Side-chain substitutions in a nanobody designed against a fibronectin type-III domain-containing protein

The target was a fibronectin type-III domain-containing protein, with this sequence: MPAPDLEIVAGTTFGFEVTWEDGSGTQTPIDISGCAVRFQVRTGTDKLLVDCSTENGCIEVTDPATGIIAVQVKPEQTRGHYPSQWEGADYELRVYFPSGDVYSILRGRAKLLRGAIHD

The starting nanobody had this sequence: QVQLVESGGGLVQPGGSLRLSCAASGFLDGLDSMGWYRQAPGKQRELVARFDFDGGTHYADSVKGRFTISGDNAKNTVYLQMNSLKPEDTAVYYCNAVILLRGDTNIHIIYWGQGTQVTVSS

Folding the sequences together gives this model.
Amino acid sequence: MPAPDLEIVAGTTFGFEVTWEDGSGTQTPIDISGCAVRFQVRTGTDKLLVDCSTENGCIEVTDPATGIIAVQVKPEQTRGHYPSQWEGADYELRVYFPSGDVYSILRGRAKLLRGAIHD
Amino acid sequence: QVQLVESGGGLVQPGGSLRLSCAASGFLDGLDSMGWYRQAPGKQRELVARFDFDGGTHYADSVKGRFTISGDNAKNTVYLQMNSLKPEDTAVYYCNAVILLRGDTNIHIIYWGQGTQVTVSS
Repeated sequence: MPAPDLEIVAGTTFGFEVTWEDGSGTQTPIDISGCAVRFQVRTGTDKLLVDCSTENGCIEVTDPATGIIAVQVKPEQTRGHYPSQWEGADYELRVYFPSGDVYSILRGRAKLLRGAIHD
Repeated sequence: QVQLVESGGGLVQPGGSLRLSCAASGFLDGLDSMGWYRQAPGKQRELVARFDFDGGTHYADSVKGRFTISGDNAKNTVYLQMNSLKPEDTAVYYCNAVILLRGDTNIHIIYWGQGTQVTVSS
């Protein structure tokens, strides 16, 4: 299944939650205790537009044993951005295990919208 | 992404009834289930009822026999019929929707509504 596109209104709070399960039949949540998580938006020219992580407080793992990942992009991360800066932008969500294993669990297109209010 | 529109909340007397609805729109490929949660002041958000679009329903013990969740697959909408309401049912009621992305592993993407207030008071 393709992942949904994300549409973010500049200067607003934007969030979603994700859970990650083993697809091998029992659909068991993957235990992400001790993991770091990162969500980034980048252009095709590799310019970083959004950087969220468990370290900077924009991502919370609320129940690590059941793998609930809450991503909240803060208003200041997109304030002042324009849609043209986001041409060809993609997002990615990665999980980093203490073992050194790194998994890309969600990827898709990202778009920026501007509302009538400019801060 | 998925947008959720909740309606039907309000003020009602004990013993009364309300019907909540929640309509999902946007990117709905993989829509797996929708549910209702509630949060009273000072309390954690708790499950009330869940509707799986392939047939299952689930209820919290505190609402069994009084609340009924139902779904309209053609409209991507769920309803919560709340009967015999009690003051302890007072809370903000939140709808959520789960998109399931299947693959080598499964990813659930969870979207929340903004909530609708239900107040049960004399």

Residues are numbered sequentially along each chain, not by an antibody scheme. All structures and binding outcomes here were predicted by computer, and none was measured.

The starting design lay along a strand of the target, with Asn106, His108 and Ile110 of its CDR3 loop making backbone hydrogen bonds to the target's Glu21, Thr19 and Glu17, respectively. Between them, the nanobody's Ile107 packed against the target's Trp20 and Ile105, and its Ile109 against the target's Pro4 and Leu106. The nanobody's Leu101 and Phe27 covered the target's N-terminal loop, and its framework residues Gln1 and Trp112 added hydrogen bonds. Each mutant was made from the baseline, meaning the best design so far, and compared with it.

1. Isoleucine 109 to leucine, in CDR3, was probably a neutral change for predicted binding. Leucine kept the contacts with the target's Pro4 and Leu106 and also reached its Val18, as did the nanobody's Ile107. This hydrophobic patch apparently accepted either isomer, and the baseline stayed as it was.

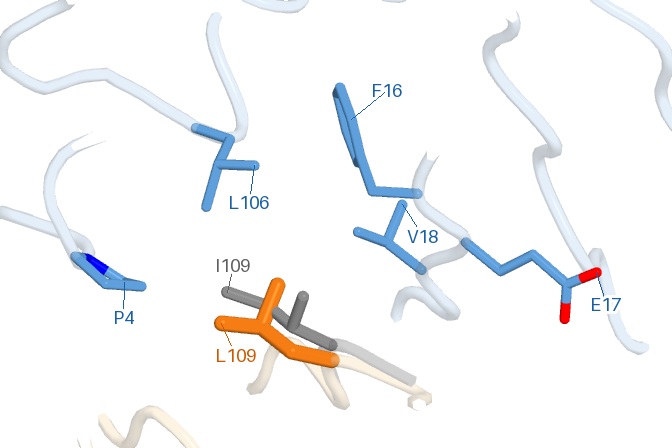
Isoleucine 109 to leucine, near the target's Pro4, Val18 and Leu106, with the old side chain gray, the new one orange and target residues blue. Here and below, any dashes link polar atoms that lie close in one sampled model; the discussion ignores those that don't recur across predictions.

2. The predicted effect of leucine 100 to phenylalanine with leucine 101 to valine, both in CDR3, was negative. Either residue at 100 only grazed the target's Met1. Leu101 had covered the target's Met1, Ala3 and Pro4, whereas the shorter valine reached only Ala3. That lost coverage may have outweighed new contacts by the nanobody's Arg102 and Thr105, although neither substitution was tested alone.

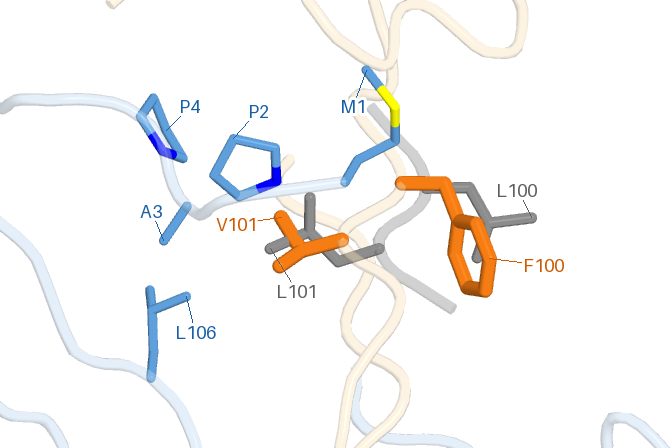
Leucine 100 to phenylalanine and leucine 101 to valine, beside the target's Met1, Ala3 and Pro4.

3. When asparagine 106 to lysine was modeled in CDR3, the complex was destabilized. The backbone bond to the target's Glu21 survived, but lysine formed no salt bridge with it. Meanwhile the nanobody's His108 switched its side-chain hydrogen bond from the target's Glu21 to Thr19, possibly a poorer arrangement.

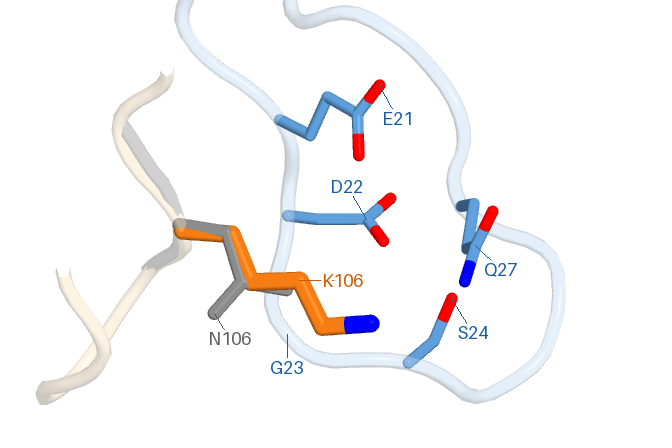
Asparagine 106 to lysine, near the target's Glu21, Asp22 and Gln27.

4. Arginine 102 to valine with asparagine 106 to arginine, both in CDR3, left expected binding about the same. Arg102 had brushed the target's Met1 and Gln27, and valine made no lasting contact. Arg106 kept the backbone bond, added a salt bridge to the target's Glu21 and hydrogen-bonded to its Gln27. The substitutions may have offset each other, or both mattered little. Neither was kept.

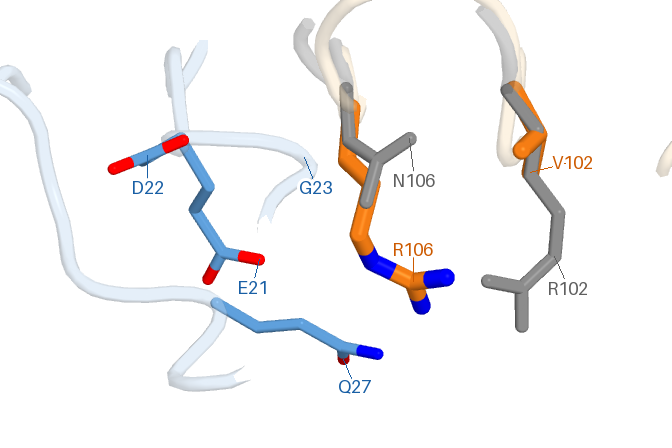
Arginine 102 to valine and asparagine 106 to arginine, with the target's Glu21 and Gln27.

5. Asparagine 106 to valine with histidine 108 to tyrosine, in CDR3, had a negative effect on predicted binding. Both backbone bonds remained, and tyrosine lay against the target's Thr19 and Glu21, but histidine's hydrogen bond to Glu21 was gone. The Lys106 mutant had lost that bond too, which suggested it was useful, though valine could have shared the blame.

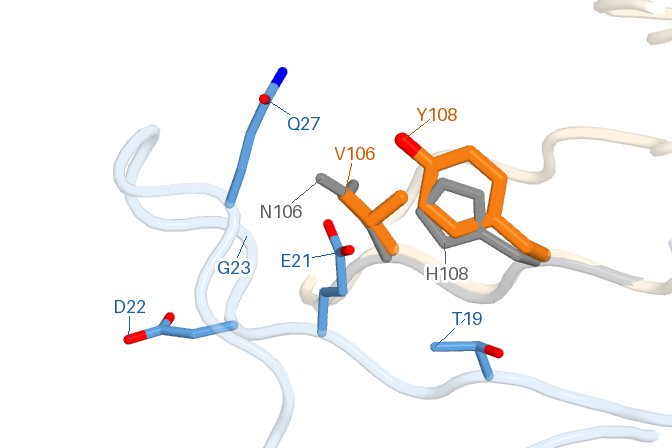
Asparagine 106 to valine and histidine 108 to tyrosine, near the target's Thr19 and Glu21.

6. With isoleucine 107 to valine in CDR3, the modeled complex was essentially as stable as before. Valine, shorter by one carbon, lost the target's Trp20 but still packed against its Ile105. A small branched side chain seemed sufficient, and the baseline was retained.

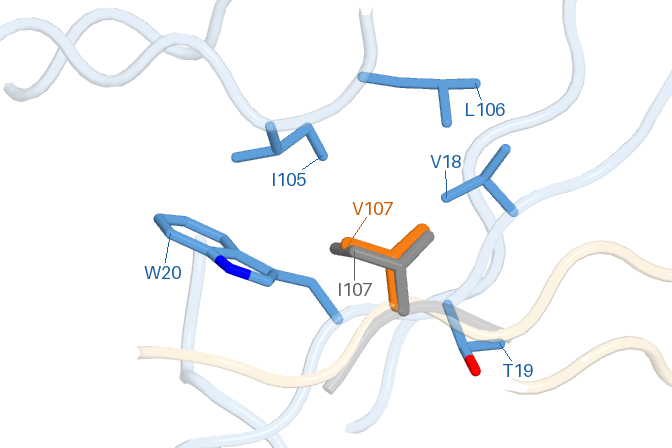
Isoleucine 107 to valine, beside the target's Trp20 and Ile105.

7. Leucine 101 to phenylalanine, in CDR3, gave what was probably a worse binder in the model. Leucine had fitted against the target's Met1, Ala3 and Pro4, but the mutant could not be placed reliably. A rigid ring may have suited that surface poorly, though there were no dependable contacts to confirm it.

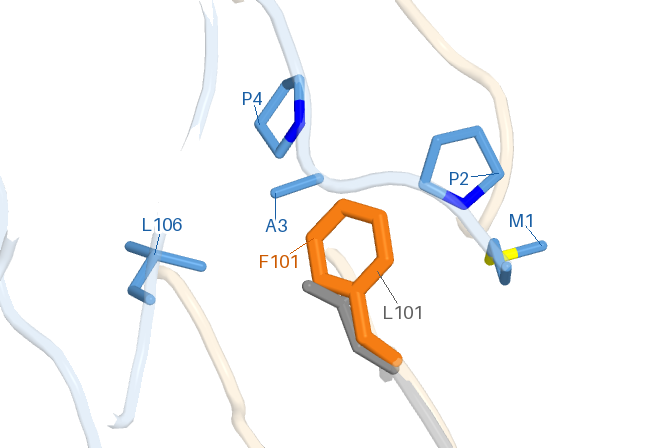
Leucine 101 to phenylalanine, near the target's Met1, Ala3 and Pro4.

8. The computed effect of isoleucine 107 to histidine, in CDR3, was strongly negative. The binding arrangement became uncertain, so the new contacts could not be read. Isoleucine had sat against the target's Trp20 and Ile105, a nonpolar setting that would plausibly disfavor a polar ring.

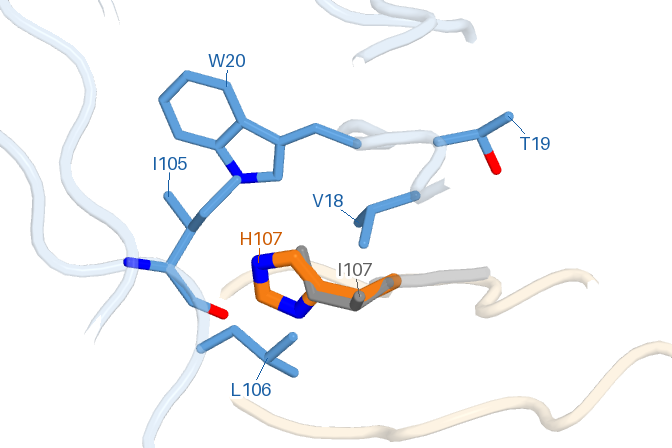
Isoleucine 107 to histidine, beside the target's Trp20 and Ile105.

9. When threonine 105 to aspartate and isoleucine 110 to threonine were modeled together in CDR3, the complex was stabilized, and this mutant became the baseline. Aspartate preserved the hydrogen bond and packing with the target's Trp20, while bringing a like charge near its Asp22. Thr110 kept the backbone bond to the target's Glu17 but gave up isoleucine's packing there. These contacts did not explain the gain, and neither substitution could be credited alone.

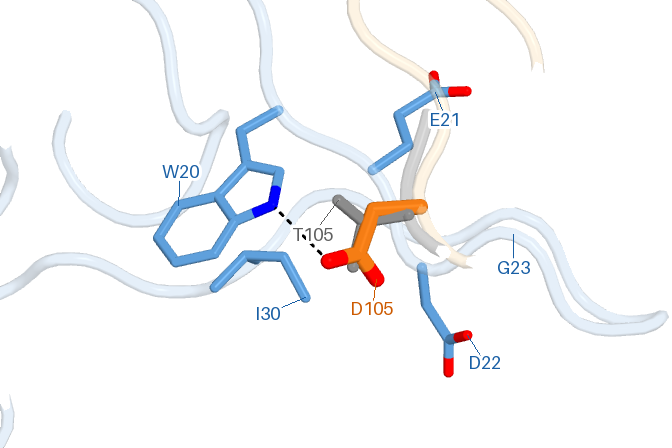
Threonine 105 to aspartate, near the target's Trp20 and Asp22.

10. Threonine 110 to arginine, in CDR3, was predicted to make a much worse binder. Arginine kept the backbone bond to the target's Glu17 and added a hydrogen bond to its Thr19, but formed no salt bridge. The nanobody's Tyr111 also came away from the target's Phe16, so the long side chain may have disturbed neighboring packing.

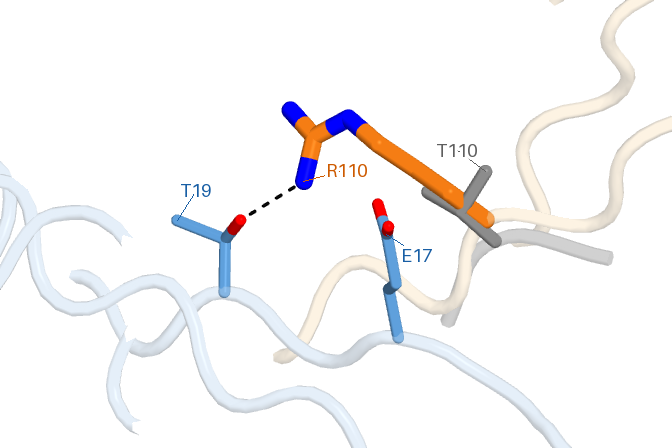
Threonine 110 to arginine, with the target's Glu17 and Thr19.

11. The effect of leucine 28 to lysine, in CDR1, on predicted binding was positive, and the substitution was carried forward. Leucine had made no persistent contact, whereas lysine formed a salt bridge with the target's Asp5, a likely source of the gain. Nearby, the nanobody's Gln1 rearranged its hydrogen bonds, and its Ile99 replaced Phe27 against the target's Pro4.

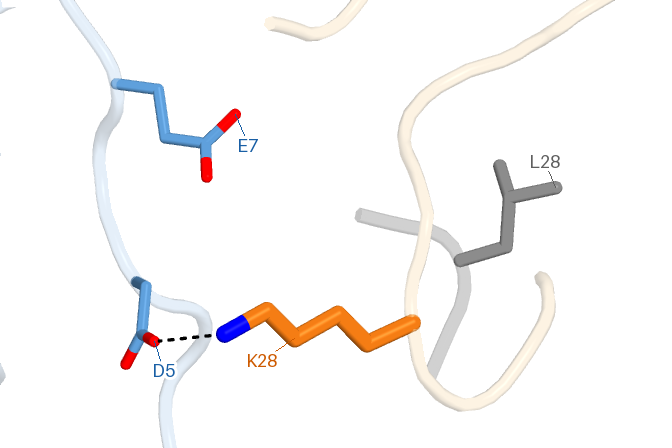
Leucine 28 to lysine, near the target's Asp5 and Glu7, with the old binder laid onto the new pose.

12. Modeling isoleucine 99 to proline, in CDR3, greatly destabilized the complex. Isoleucine's packing against the target's Pro4 vanished and the nanobody shifted. Its Leu101 left the target's Met1 and Ala3, and its Gln1 lost a hydrogen bond to the target's Glu7. Proline restricts the backbone and lacks an amide hydrogen, so it may have distorted the loop's base.

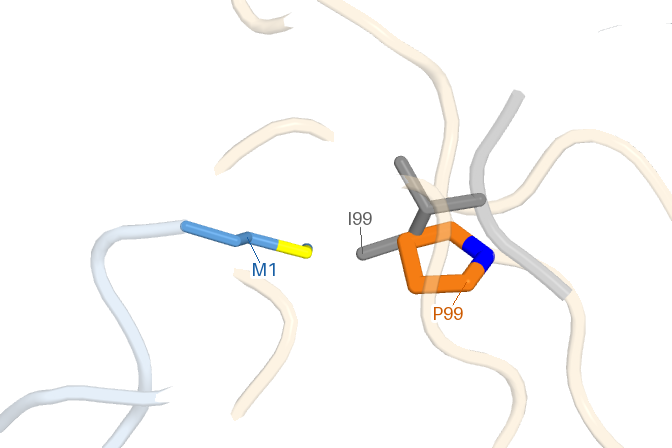
Isoleucine 99 to proline, with the target's Met1 and the old binder laid onto the new pose.

13. Aspartate 105 to serine, in CDR3, was probably neutral for computed binding. Serine kept the hydrogen bond to the target's Trp20, losing both the packing there and the like-charge approach to its Asp22. A negative charge thus seemed unnecessary, but aspartate stayed in the baseline.

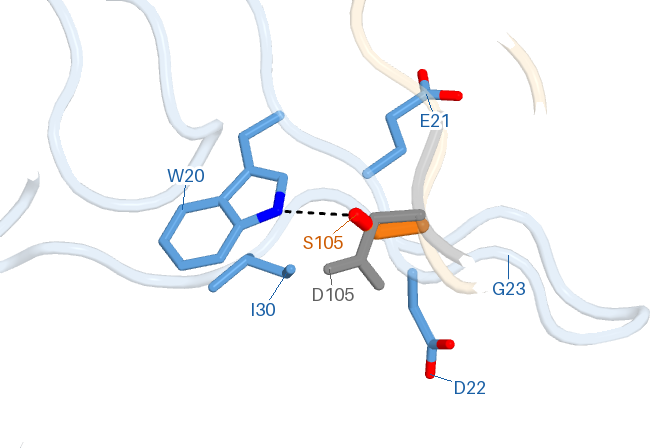
Aspartate 105 to serine, near the target's Trp20 and Asp22.

14. Glycine 30 to phenylalanine in CDR1, with aspartate 105 to valine in CDR3, affected predicted binding negatively. Glycine had skimmed the target's Met1, and phenylalanine found no stable partner. Valine could not hydrogen-bond to the target's Trp20 as threonine, aspartate and serine had, and the nanobody's Ile107 slipped from the target's Ile105 to Leu106. The missing bond was a plausible cause, but phenylalanine may have contributed.

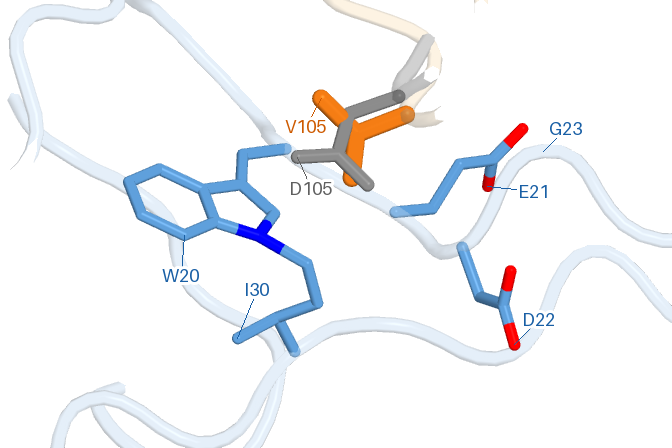
Aspartate 105 to valine, near the target's Trp20, Glu21, Gly23 and Ile30.

15. When tyrosine 111 to methionine was modeled in CDR3, the complex became less stable. Tyrosine had packed against the target's Phe16, while methionine made only glancing contact with Gly15 and Phe16. New CDR1 contacts with the target's Pro4, Leu6 and Glu7 apparently did not make up for the lost aromatic packing and the nanobody's broken Gln1 hydrogen bond.

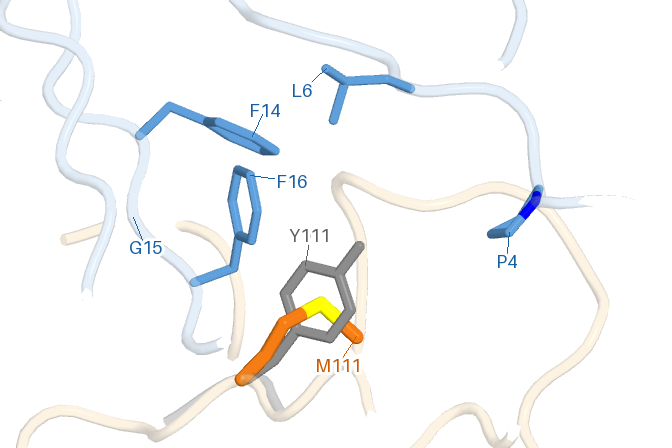
Tyrosine 111 to methionine, beside the target's Gly15 and Phe16.

16. Isoleucine 107 to tyrosine, in CDR3, gave a far worse predicted binder. Tyrosine touched the target's Trp20 but lost its Ile105, and the nanobody moved, taking its His108 side chain off the target's Thr19. Together with the valine and histidine mutants, this suggested a site suited to compact aliphatic side chains.

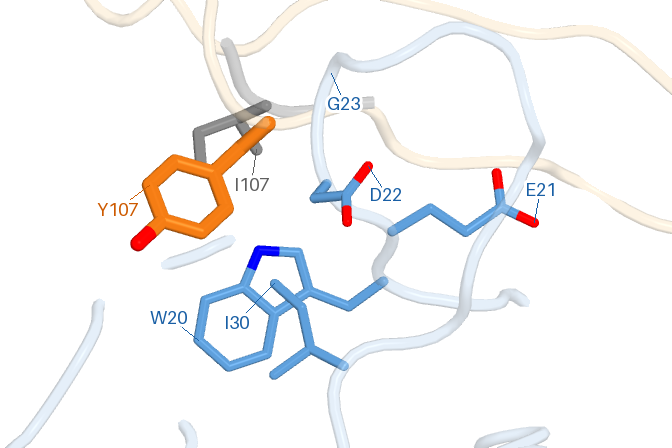
Isoleucine 107 to tyrosine, near the target's Trp20, with the old binder laid onto the new pose.

17. The predicted effect of glycine 30 to proline, in CDR1, was positive, and this mutant became the baseline. Like glycine, proline hardly met the target's Met1, but the nanobody's Asp29 and Leu101 gained packing against the target's Pro4. Proline may have helped indirectly by stiffening CDR1 in a suitable shape.

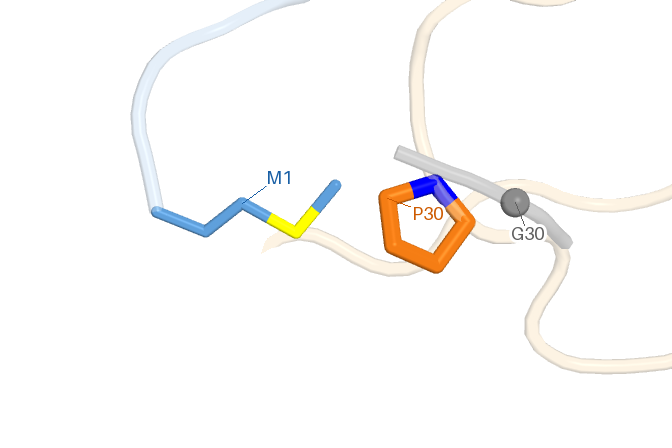
Glycine 30 to proline, near the target's Met1.

That last mutant was the best design overall, with a confidently modeled interface and far better predicted binding than the start. It carried Lys28, Pro30, Asp105 and Thr110, and its sequence was: QVQLVESGGGLVQPGGSLRLSCAASGFKDPLDSMGWYRQAPGKQRELVARFDFDGGTHYADSVKGRFTISGDNAKNTVYLQMNSLKPEDTAVYYCNAVILLRGDDNIHITYWGQGTQVTVSS

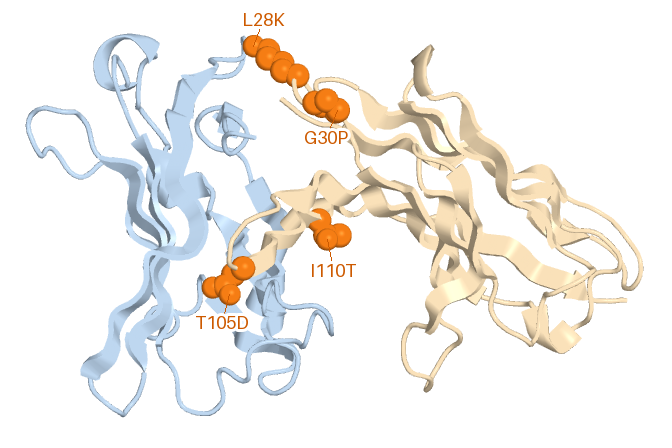
The final complex, with the target pale blue, the nanobody pale orange and the side chains that differ from the start as orange spheres.

For this target, the predictions favored a CDR3 paired through its backbone with the target's Glu17, Thr19 and Glu21, and supported by hydrophobic side chains. On the nanobody, that meant isoleucine or valine at 107 against the target's Ile105, isoleucine or leucine at 109 against its Leu106, Ile99 and Leu101 over its N-terminal loop, and Tyr111 against its Phe16.

The favored polar features were a small hydrogen-bonding residue at 105 for the target's Trp20, His108 for its Glu21, and Lys28 for its acidic Asp5 and Glu7, the latter being the salt-bridge partner in the final model. Proline was favored at 30 but strongly disfavored at 99. The predictions also argued against rings at 101 or 107, lysine at 106, arginine at 110 and methionine at 111.